Interviewer: The target is a bacterial TipAS antibiotic-recognition domain-containing protein: YDTWKALDAELRQRLEAAVQAGILPEGAEGRALCELHRRWLAMTTPGMDPDKHRGIAELYVLDERFTQYYDRTVPGCARFLRDAVAR

The starting antibody Fv, numbered sequentially along each chain, is: VH: EVQLVESGGGLVKPGGSLRLSCAASGFTFSDNFMNWVRQAPGKGLEWVGRIVPKGHILPTDYAAPVKGRFTISRDDSKNTLYLQMNSLKSEDTAVYYCTTDDYQKGRTIYFAYWGQGTLVTVSS VL: QSVLTQPPSVSGAPGQRVTISCTGSSSNSDLDFPVYWYQQLPGTAPKLIIYGNSNRRSGVPDRFSASKSGPSASLAITGLQAEDEADYYCQSLDSILPLHEVFGTGTKVTVL

Structure prediction before any mutation:
């Protein structure tokens, strides 16, 4: 639980910083955020595979509740994360 | 006008199976996320699960109490949502609603449309 | 295991104001996702009245209002009328299982 909260906080903080800096999601930080997001999901979602991971990330741009969650401080975070996971 | 009509409810013994249907009209069914929500008599609302439009790779998702026992499917050619319920328990007794969102003008309003529900009673 | 806790009941005389709280549990304590409110008249399906924390659905009287602050959301009904006697539910996404939908425990509004 505490580890889960720590990963969530790190993910959000680094994601916001990457978007503010204009970093492209295809690069090294995008790959690191993709892996951090996968680890975070795997703690609560059994059977996490690449297709499930991509499907969940796609929902972040399709379901505005998730878009608003990730974009509430820095716009574009939900799309960045989706693009980083999609590769 | 959006319409959702559930059917297939009834009395079933514990351990039995039942299949619910939800006939949809008034919107492009194939574009919509669909949900099942249930309400035990005299109790609150409980989300059962969600199915996404065809073409998305996101799997159908379920609430923990029903996972492994219930299966949501859809037939876009018939504008119909299904809930297959297996290994039924007394705690599955509820009115089952199908629901969908309103996707107007780039804004989504979640659980915007509800059917009138169909009663499932699991009893010996 | 997210729970949205509401008081089991509230009551008021006609013309009065009542409020209904919706509070996240330990796993949903921040209420990070938008809150929706539903009215369920006796013997009917739920009806969406408030979406996205504070937006009234078309046709909902402006005596209904809602807000979210920190870990808590609130629905207020002013000018209470007999027709407002119903069950009310909040709804949001689960903070830990974010693909899961959570409905509040429900509040019965009684008009005295």
């Amino acid at each position: 639980y505490d580890t889960w909260k720590a990963l969530d906080a790190e993910l959000r903080q680094r994601l916001e910083a990457a978007v503010q800096a204009g970093i492209l999601p295809e690069g090294a930080e995008g790959r690191a955020l993709c892996e951090l997001h996968r680890r975070w999901l795997a703690m609560t979602t059994p059977g996490m595979d690449p297709d499930k991971h991509r499907g969940i990330a796609e929902l972040y741009v399709l379901d505005e509740r998730f878009t608003q969650y990730y974009d509430r401080t820095v716009p574009g975070c939900a799309r960045f994360l989706r693009d980083a996971v999609a590769r | 006008e959006v319409q959702l009509v559930e059917s297939g409810g009834g009395l079933v013994k514990p351990g039995g199976s039942l299949r619910l249907s939800c006939a949809a009209s008034g919107f492009t069914f194939s574009d919509n996320f669909m949900n099942w929500v249930r309400q035990a008599p005299g109790k609150g609302l409980e989300w059962v699960g969600r199915i996404v439009p065809k073409g998305h790779i996101l799997p159908t998702d379920y609430a923990a109490p029903v996972k492994g026992r219930f299966t949501i499917s859809r037939d876009d050619s018939k504008n119909t949502l299904y809930l297959q319920m297996n290994s039924l328990k007394s705690e599955d007794t509820a009115v089952y609603y199908c629901t969908t969102d309103d996707y107007q003008k780039g804004r989504t309003i979640y659980f915007a449309y509800w059917g009138q529900g169909t009663l499932v009673t699991v009893s010996s | 295991q997210s729970v949205l806790t509401q008081p089991p009941s509230v009551s008021g005389a006609p013309g009065q104001r009542v409020t209904i709280s919706c509070t996240g549990s330990s796993s949903n304590s921040d209420l990070d996702f938008p809150v929706y409110w539903y009215q369920q008249l006796p013997g009917t399906a739920p009806k969406l009245i408030i979406y996205g924390n504070s937006n009234r659905r078309s046709g909902v009287p402006d005596r209904f209002s809602a807000s979210k602050s920190g870990p808590s959301a609130s629905l207020a009904i002013t000018g209470l009328q007999a027709e407002d006697e119903a069950d009310y539910y909040c709804q949001s996404l689960d903070s830990i299982l974010p693909l899961h939908e959570v409905f509040g425990t429900g509040t019965k509004v009684t008009v005295l």

Designer: All structures and binding outcomes here are computed predictions, not assay measurements.

Interviewer: What happens with heavy F111Y and light L99I?

Designer: Predicted binding is about the same, so the parent sequence stays. In CDR-H3, heavy Tyr111 grazes target Arg65, where phenylalanine has no steady contact. In CDR-L3, light Ile99 trades target Ile56 and Phe66 for Leu59, perhaps an even exchange of hydrophobic partners.

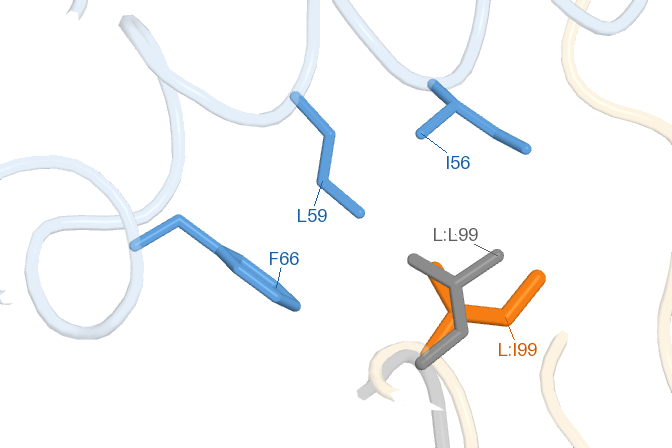
Light L99I is shown near target Ile56, Leu59 and Phe66, with the old side chain gray, the new orange and target residues blue. Throughout, dashed lines are the polar contacts of just the one model drawn; the discussion ignores those that don't recur across predictions.

Interviewer: And heavy T108F with light P98G?

Designer: The pair is predicted to weaken binding. In the parent sequence, heavy Thr108 hydrogen-bonds through its backbone to target Glu64, and light Pro98 rests against target Trp40 and Phe66. The candidate cannot be placed reliably; losing proline's ring may cost both packing and loop rigidity.

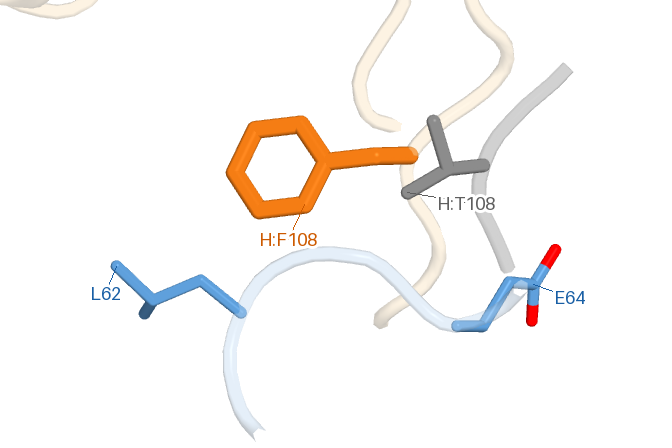
Heavy T108F is shown with target Leu62 and Glu64.

Interviewer: What about heavy D31S and light S95Q?

Designer: They are predicted to strengthen binding, and this becomes the parent sequence. Heavy position 31, in CDR-H1, has no lasting contact before or after, and light Gln95 only brushes target Trp4, as serine does. The contacts don't explain the gain.

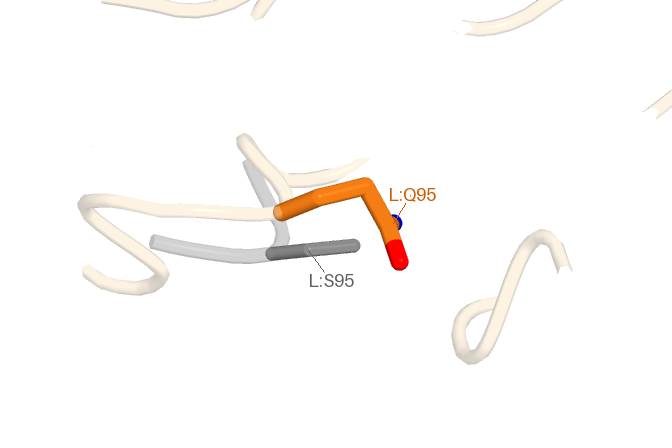
Light S95Q is shown, with no target residue close enough to draw.

Interviewer: How do heavy Y110N and light L93V fare?

Designer: Modelled binding hardly moves, and neither is kept. Heavy Tyr110 lies against target Asp63, Glu64 and Arg65, hydrogen-bonding to Asp63 and the Glu64 backbone. The smaller asparagine bonds to Asp63 and Arg65, which may offset the lost Glu64 contacts. Light Val93 preserves leucine's packing against target Arg65 and Phe66.

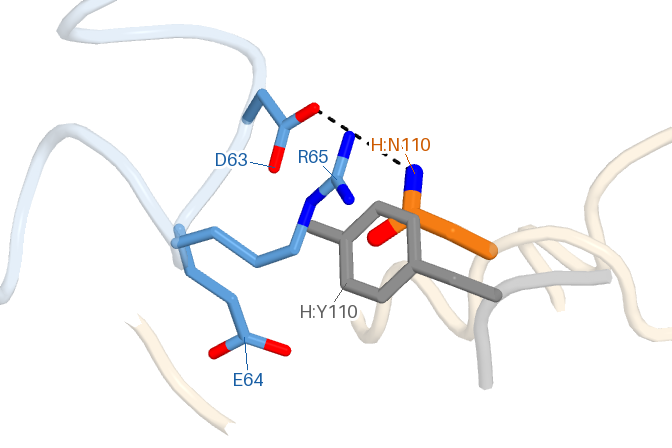
Heavy Y110N is shown with target Asp63, Glu64 and Arg65.

Interviewer: What of light Y36E with light Q91Y?

Designer: That candidate is predicted to weaken binding greatly. Both original residues only skim target Arg65, and the new ones have no trustworthy placement. Glutamate might seem a natural partner for arginine, but added charge and bulk here could disturb the antibody's own packing.

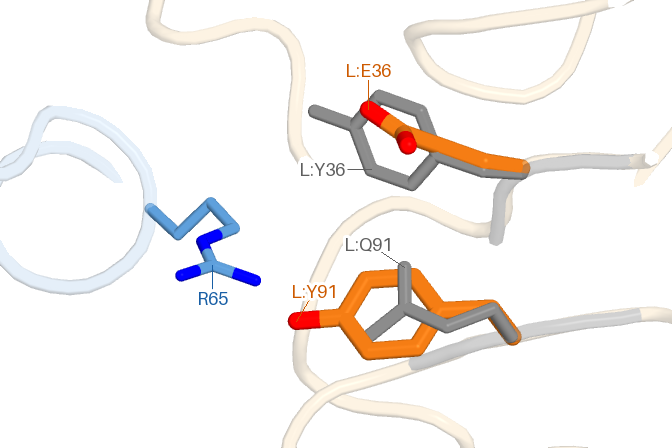
Light Q91Y and Y36E are laid onto the parent sequence's pose beside target Arg65.

Interviewer: Suppose the swaps are heavy T108I and heavy Y110R?

Designer: Predicted binding weakens sharply, leaving no dependable bound structure. The original CDR-H3 residues hydrogen-bond to target Asp63 and Glu64. Arginine could complement those acids, but target Arg65 is adjacent, and isoleucine removes a polar hydroxyl. Either swap could be responsible.

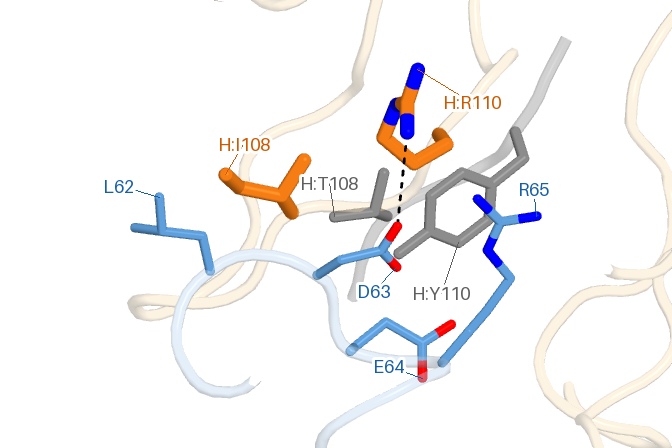
Heavy Y110R and T108I are shown with target Leu62, Asp63, Glu64 and Arg65.

Interviewer: And heavy I57V plus light L93M?

Designer: Much weaker binding is predicted. Heavy Ile57, in CDR-H2, lies along a target helix at Asp51, Arg54 and Gly55, while light Leu93 meets target Arg65 and Phe66. The new contacts are uncertain, but valine may fall short of the helix, or flexible methionine may fit less snugly.

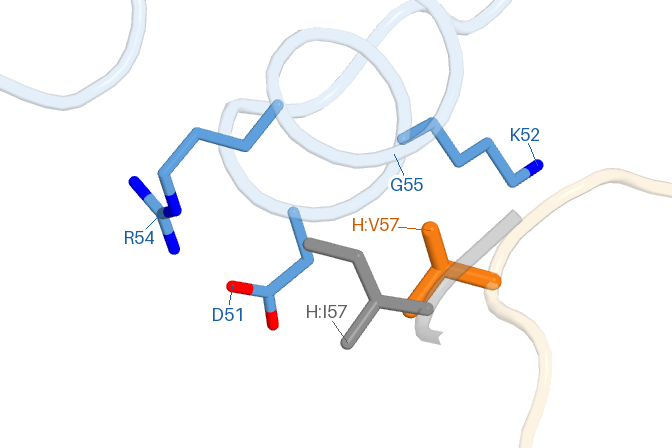
Heavy I57V is shown with target Asp51, Lys52, Arg54 and Gly55.

Interviewer: What comes of heavy Y110K and light L99G?

Designer: Expected binding is roughly level, so the parent sequence stands. Heavy Lys110 loses tyrosine's hydrogen bonds and puts a positive charge beside target Arg65, while light Gly99 gives up target Ile56. Fresh contacts may compensate, including light Pro98 against target Leu41 and a backbone hydrogen bond from light Ile96 to target Thr44.

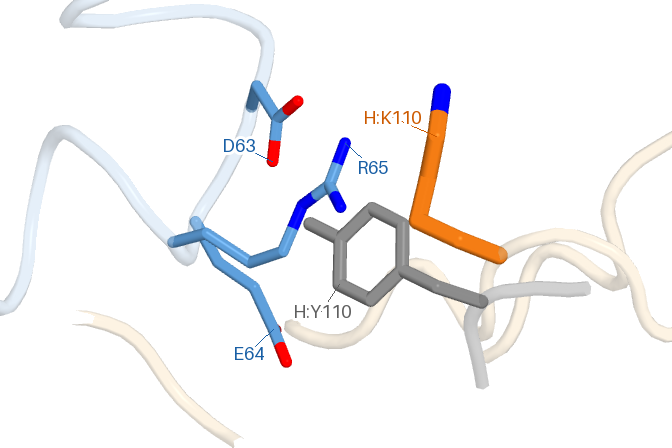
Heavy Y110K is shown with target Asp63, Glu64 and Arg65.

Interviewer: How about light P34K and light L93R?

Designer: These are predicted to weaken binding severely. Light Pro34 and Leu93 both offer uncharged surfaces to target Arg65. No reliable complex emerges, plausibly because two long, positive side chains crowd and repel that arginine.

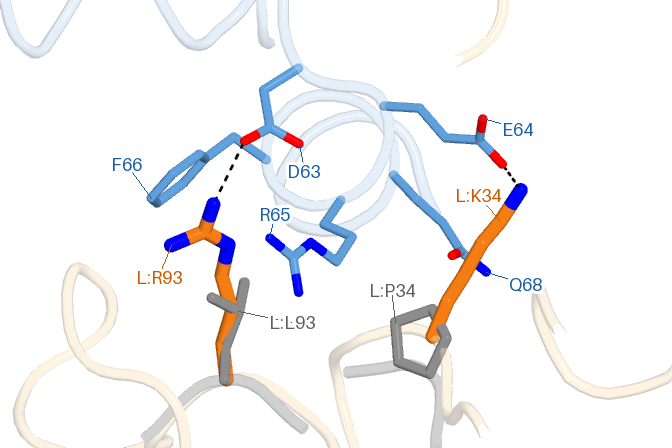
Light L93R and P34K are shown with target Asp63, Glu64, Arg65, Phe66 and Gln68.

Interviewer: What do light F33V and light L99A do?

Designer: They weaken predicted binding by a wide margin, and the pose is unresolved. Light Phe33, in CDR-L1, nestles against target Phe66 and Tyr69, and light Leu99 against target Ile56. Since an earlier candidate tolerates glycine at light 99, the missing aromatic ring is the likelier cause.

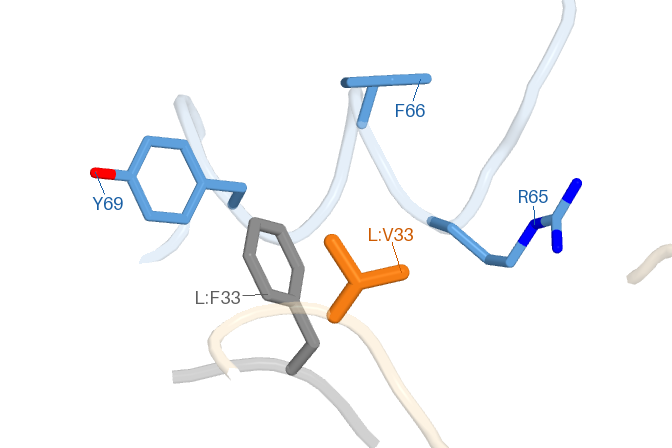
Light F33V is shown with target Arg65, Phe66 and Tyr69.

Interviewer: And heavy Y110F together with light F33I?

Designer: Binding is predicted to be far weaker, with no settled arrangement. Heavy 110 loses its hydroxyl, although the lysine candidate manages without hydrogen bonds there. Suspicion falls more on light 33, where isoleucine is hydrophobic but offers no flat ring to target Phe66 and Tyr69.

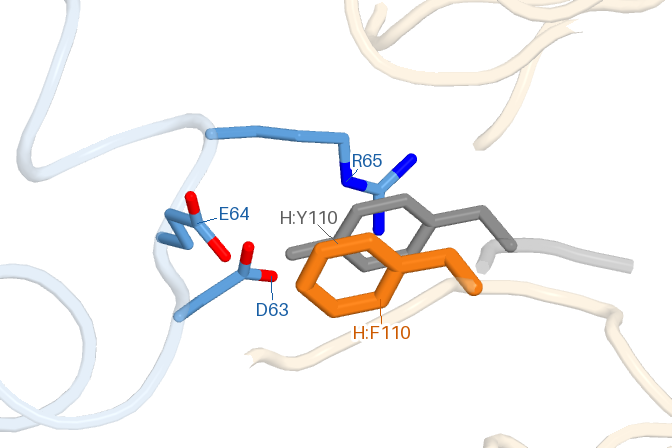
Heavy Y110F is shown with target Asp63, Glu64 and Arg65.

Interviewer: What about heavy F33I with light F33H?

Designer: A large weakening of binding is predicted. Heavy Phe33 normally covers target Leu59, and neither replacement can be positioned with confidence. Histidine keeps a ring at light 33, but perhaps one too small and polar for the target's aromatic pair.

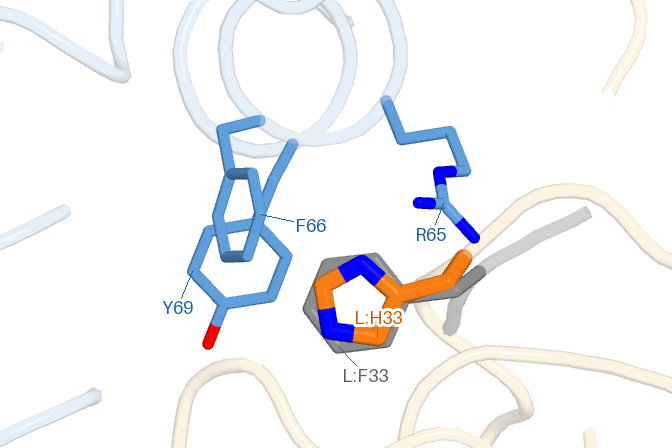
Light F33H is shown with target Arg65, Phe66 and Tyr69.

Interviewer: And heavy F33L with heavy H56Y?

Designer: This candidate is predicted to weaken binding. Heavy Tyr56 meets target Leu62 just as histidine does, but heavy Leu33 loses phenylalanine's contact with target Leu59. That suggests the ring's reach matters, though neither swap appears alone.

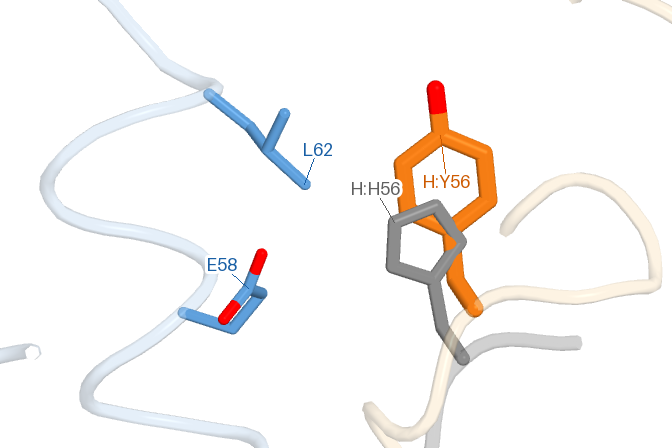
Heavy H56Y is shown with target Glu58 and Leu62.

Interviewer: What follows from heavy T108R and light E101Q?

Designer: Modelled binding weakens drastically, and no pose is convincing. Light Glu101 forms a salt bridge with target Arg65 that neutral glutamine cannot reproduce. Bulky arginine may also disrupt the backbone bond from heavy 108 to target Glu64, despite its complementary charge.

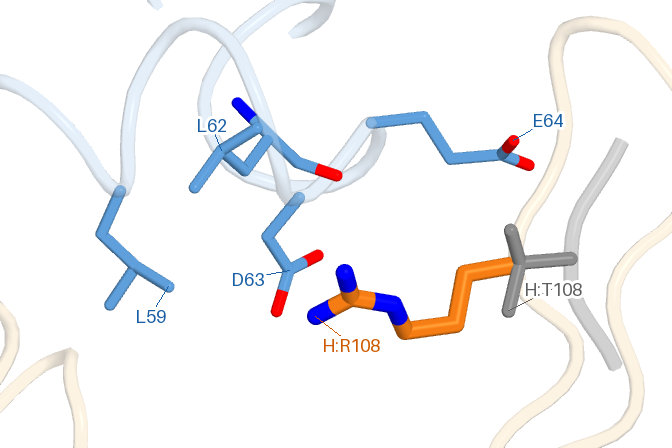
Heavy T108R is laid onto the parent sequence's pose near target Leu59, Leu62, Asp63 and Glu64.

Interviewer: How do light L97I and light L99G fare?

Designer: Stronger binding is predicted, and both enter the parent sequence. Light Leu97 and Leu99 sit against target Thr44 and Ile56 respectively, whereas their replacements make only glancing contacts. However, light Pro98 gains target Leu41 and Ile56, while heavy Leu58 loses Ile56. Glycine may give the proline room to settle, but the credit belongs to the pair.

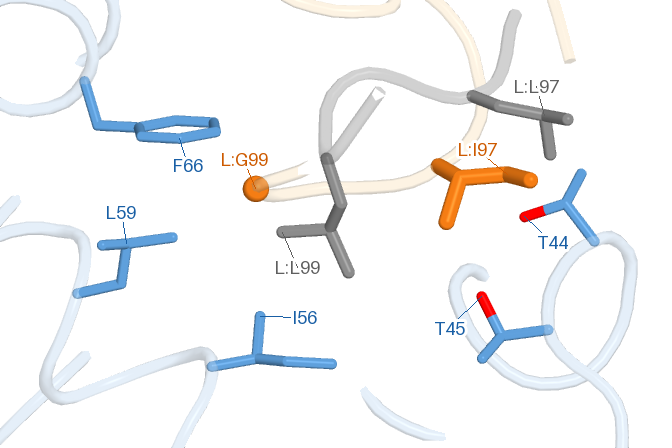
Light L99G and L97I are shown with target Thr44, Thr45, Ile56, Leu59 and Phe66.

Interviewer: And heavy P59Q with heavy G106K?

Designer: They are predicted to strengthen binding and are carried forward. Heavy Pro59 grazes target Gly55, and heavy Gly106 grazes target Glu64, yet neither replacement holds a steady contact. The contacts leave this improvement unexplained.

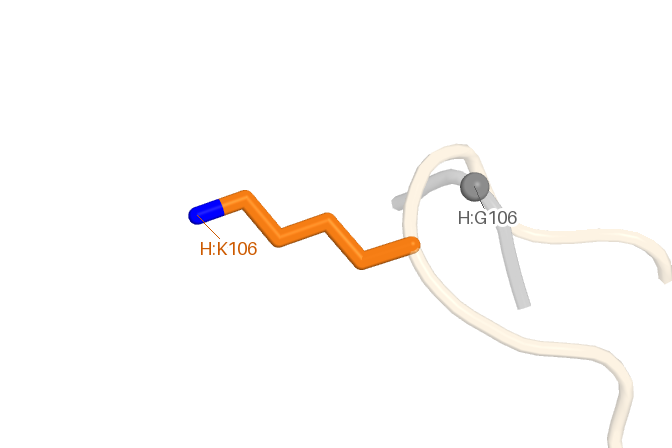
Heavy G106K is shown, with no target residue near enough to draw.

Interviewer: Which design is best overall?

Designer: The one carrying heavy D31S, P59Q and G106K with light S95Q, L97I and L99G: VH: EVQLVESGGGLVKPGGSLRLSCAASGFTFSSNFMNWVRQAPGKGLEWVGRIVPKGHILQTDYAAPVKGRFTISRDDSKNTLYLQMNSLKSEDTAVYYCTTDDYQKKRTIYFAYWGQGTLVTVSS VL: QSVLTQPPSVSGAPGQRVTISCTGSSSNSDLDFPVYWYQQLPGTAPKLIIYGNSNRRSGVPDRFSASKSGPSASLAITGLQAEDEADYYCQSLDQIIPGHEVFGTGTKVTVL

It is predicted to bind far more strongly than the starting antibody, with a confidently modelled interface.

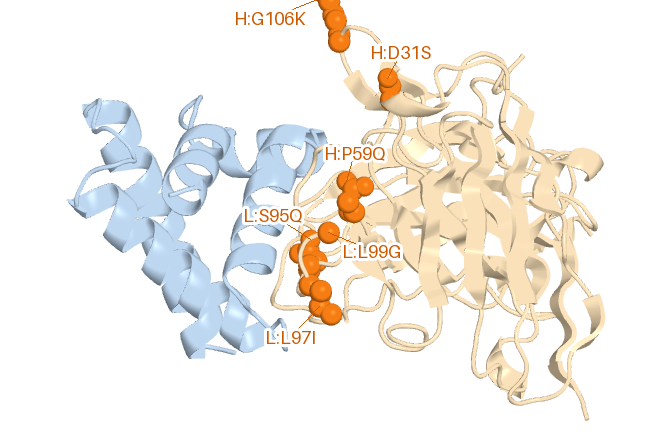
The whole final complex shows the target in pale blue and the binder in pale orange, with side chains that differ from the start as orange spheres.

Interviewer: So what does this target want from a binder?

Designer: The predictions favor surrounding target Arg65 with an acid at light 101 and nonpolar side chains at light 34 and 93. They favor phenylalanine at light 33 against target Phe66 and Tyr69, and at heavy 33 against target Leu59. Light Pro98 suits the hydrophobic patch of target Trp40, Leu41, Ile56 and Phe66, and light 99 needs no side chain.

Heavy His56 and Ile57 hold the target helix around Glu58, while heavy Thr108 and Tyr110 hydrogen-bond to target Glu64 and Asp63, though heavy 110 accepts asparagine or lysine in some pairings.

Because the swaps come in pairs, lessons about single positions are inferences. Still, the predictions argue against adding positive charge at light 34 and 93, neutralizing light Glu101, enlarging heavy Thr108 or replacing either Phe33. Every predicted gain leaves those residues intact and changes the interface's edges or the neighbors of light Pro98.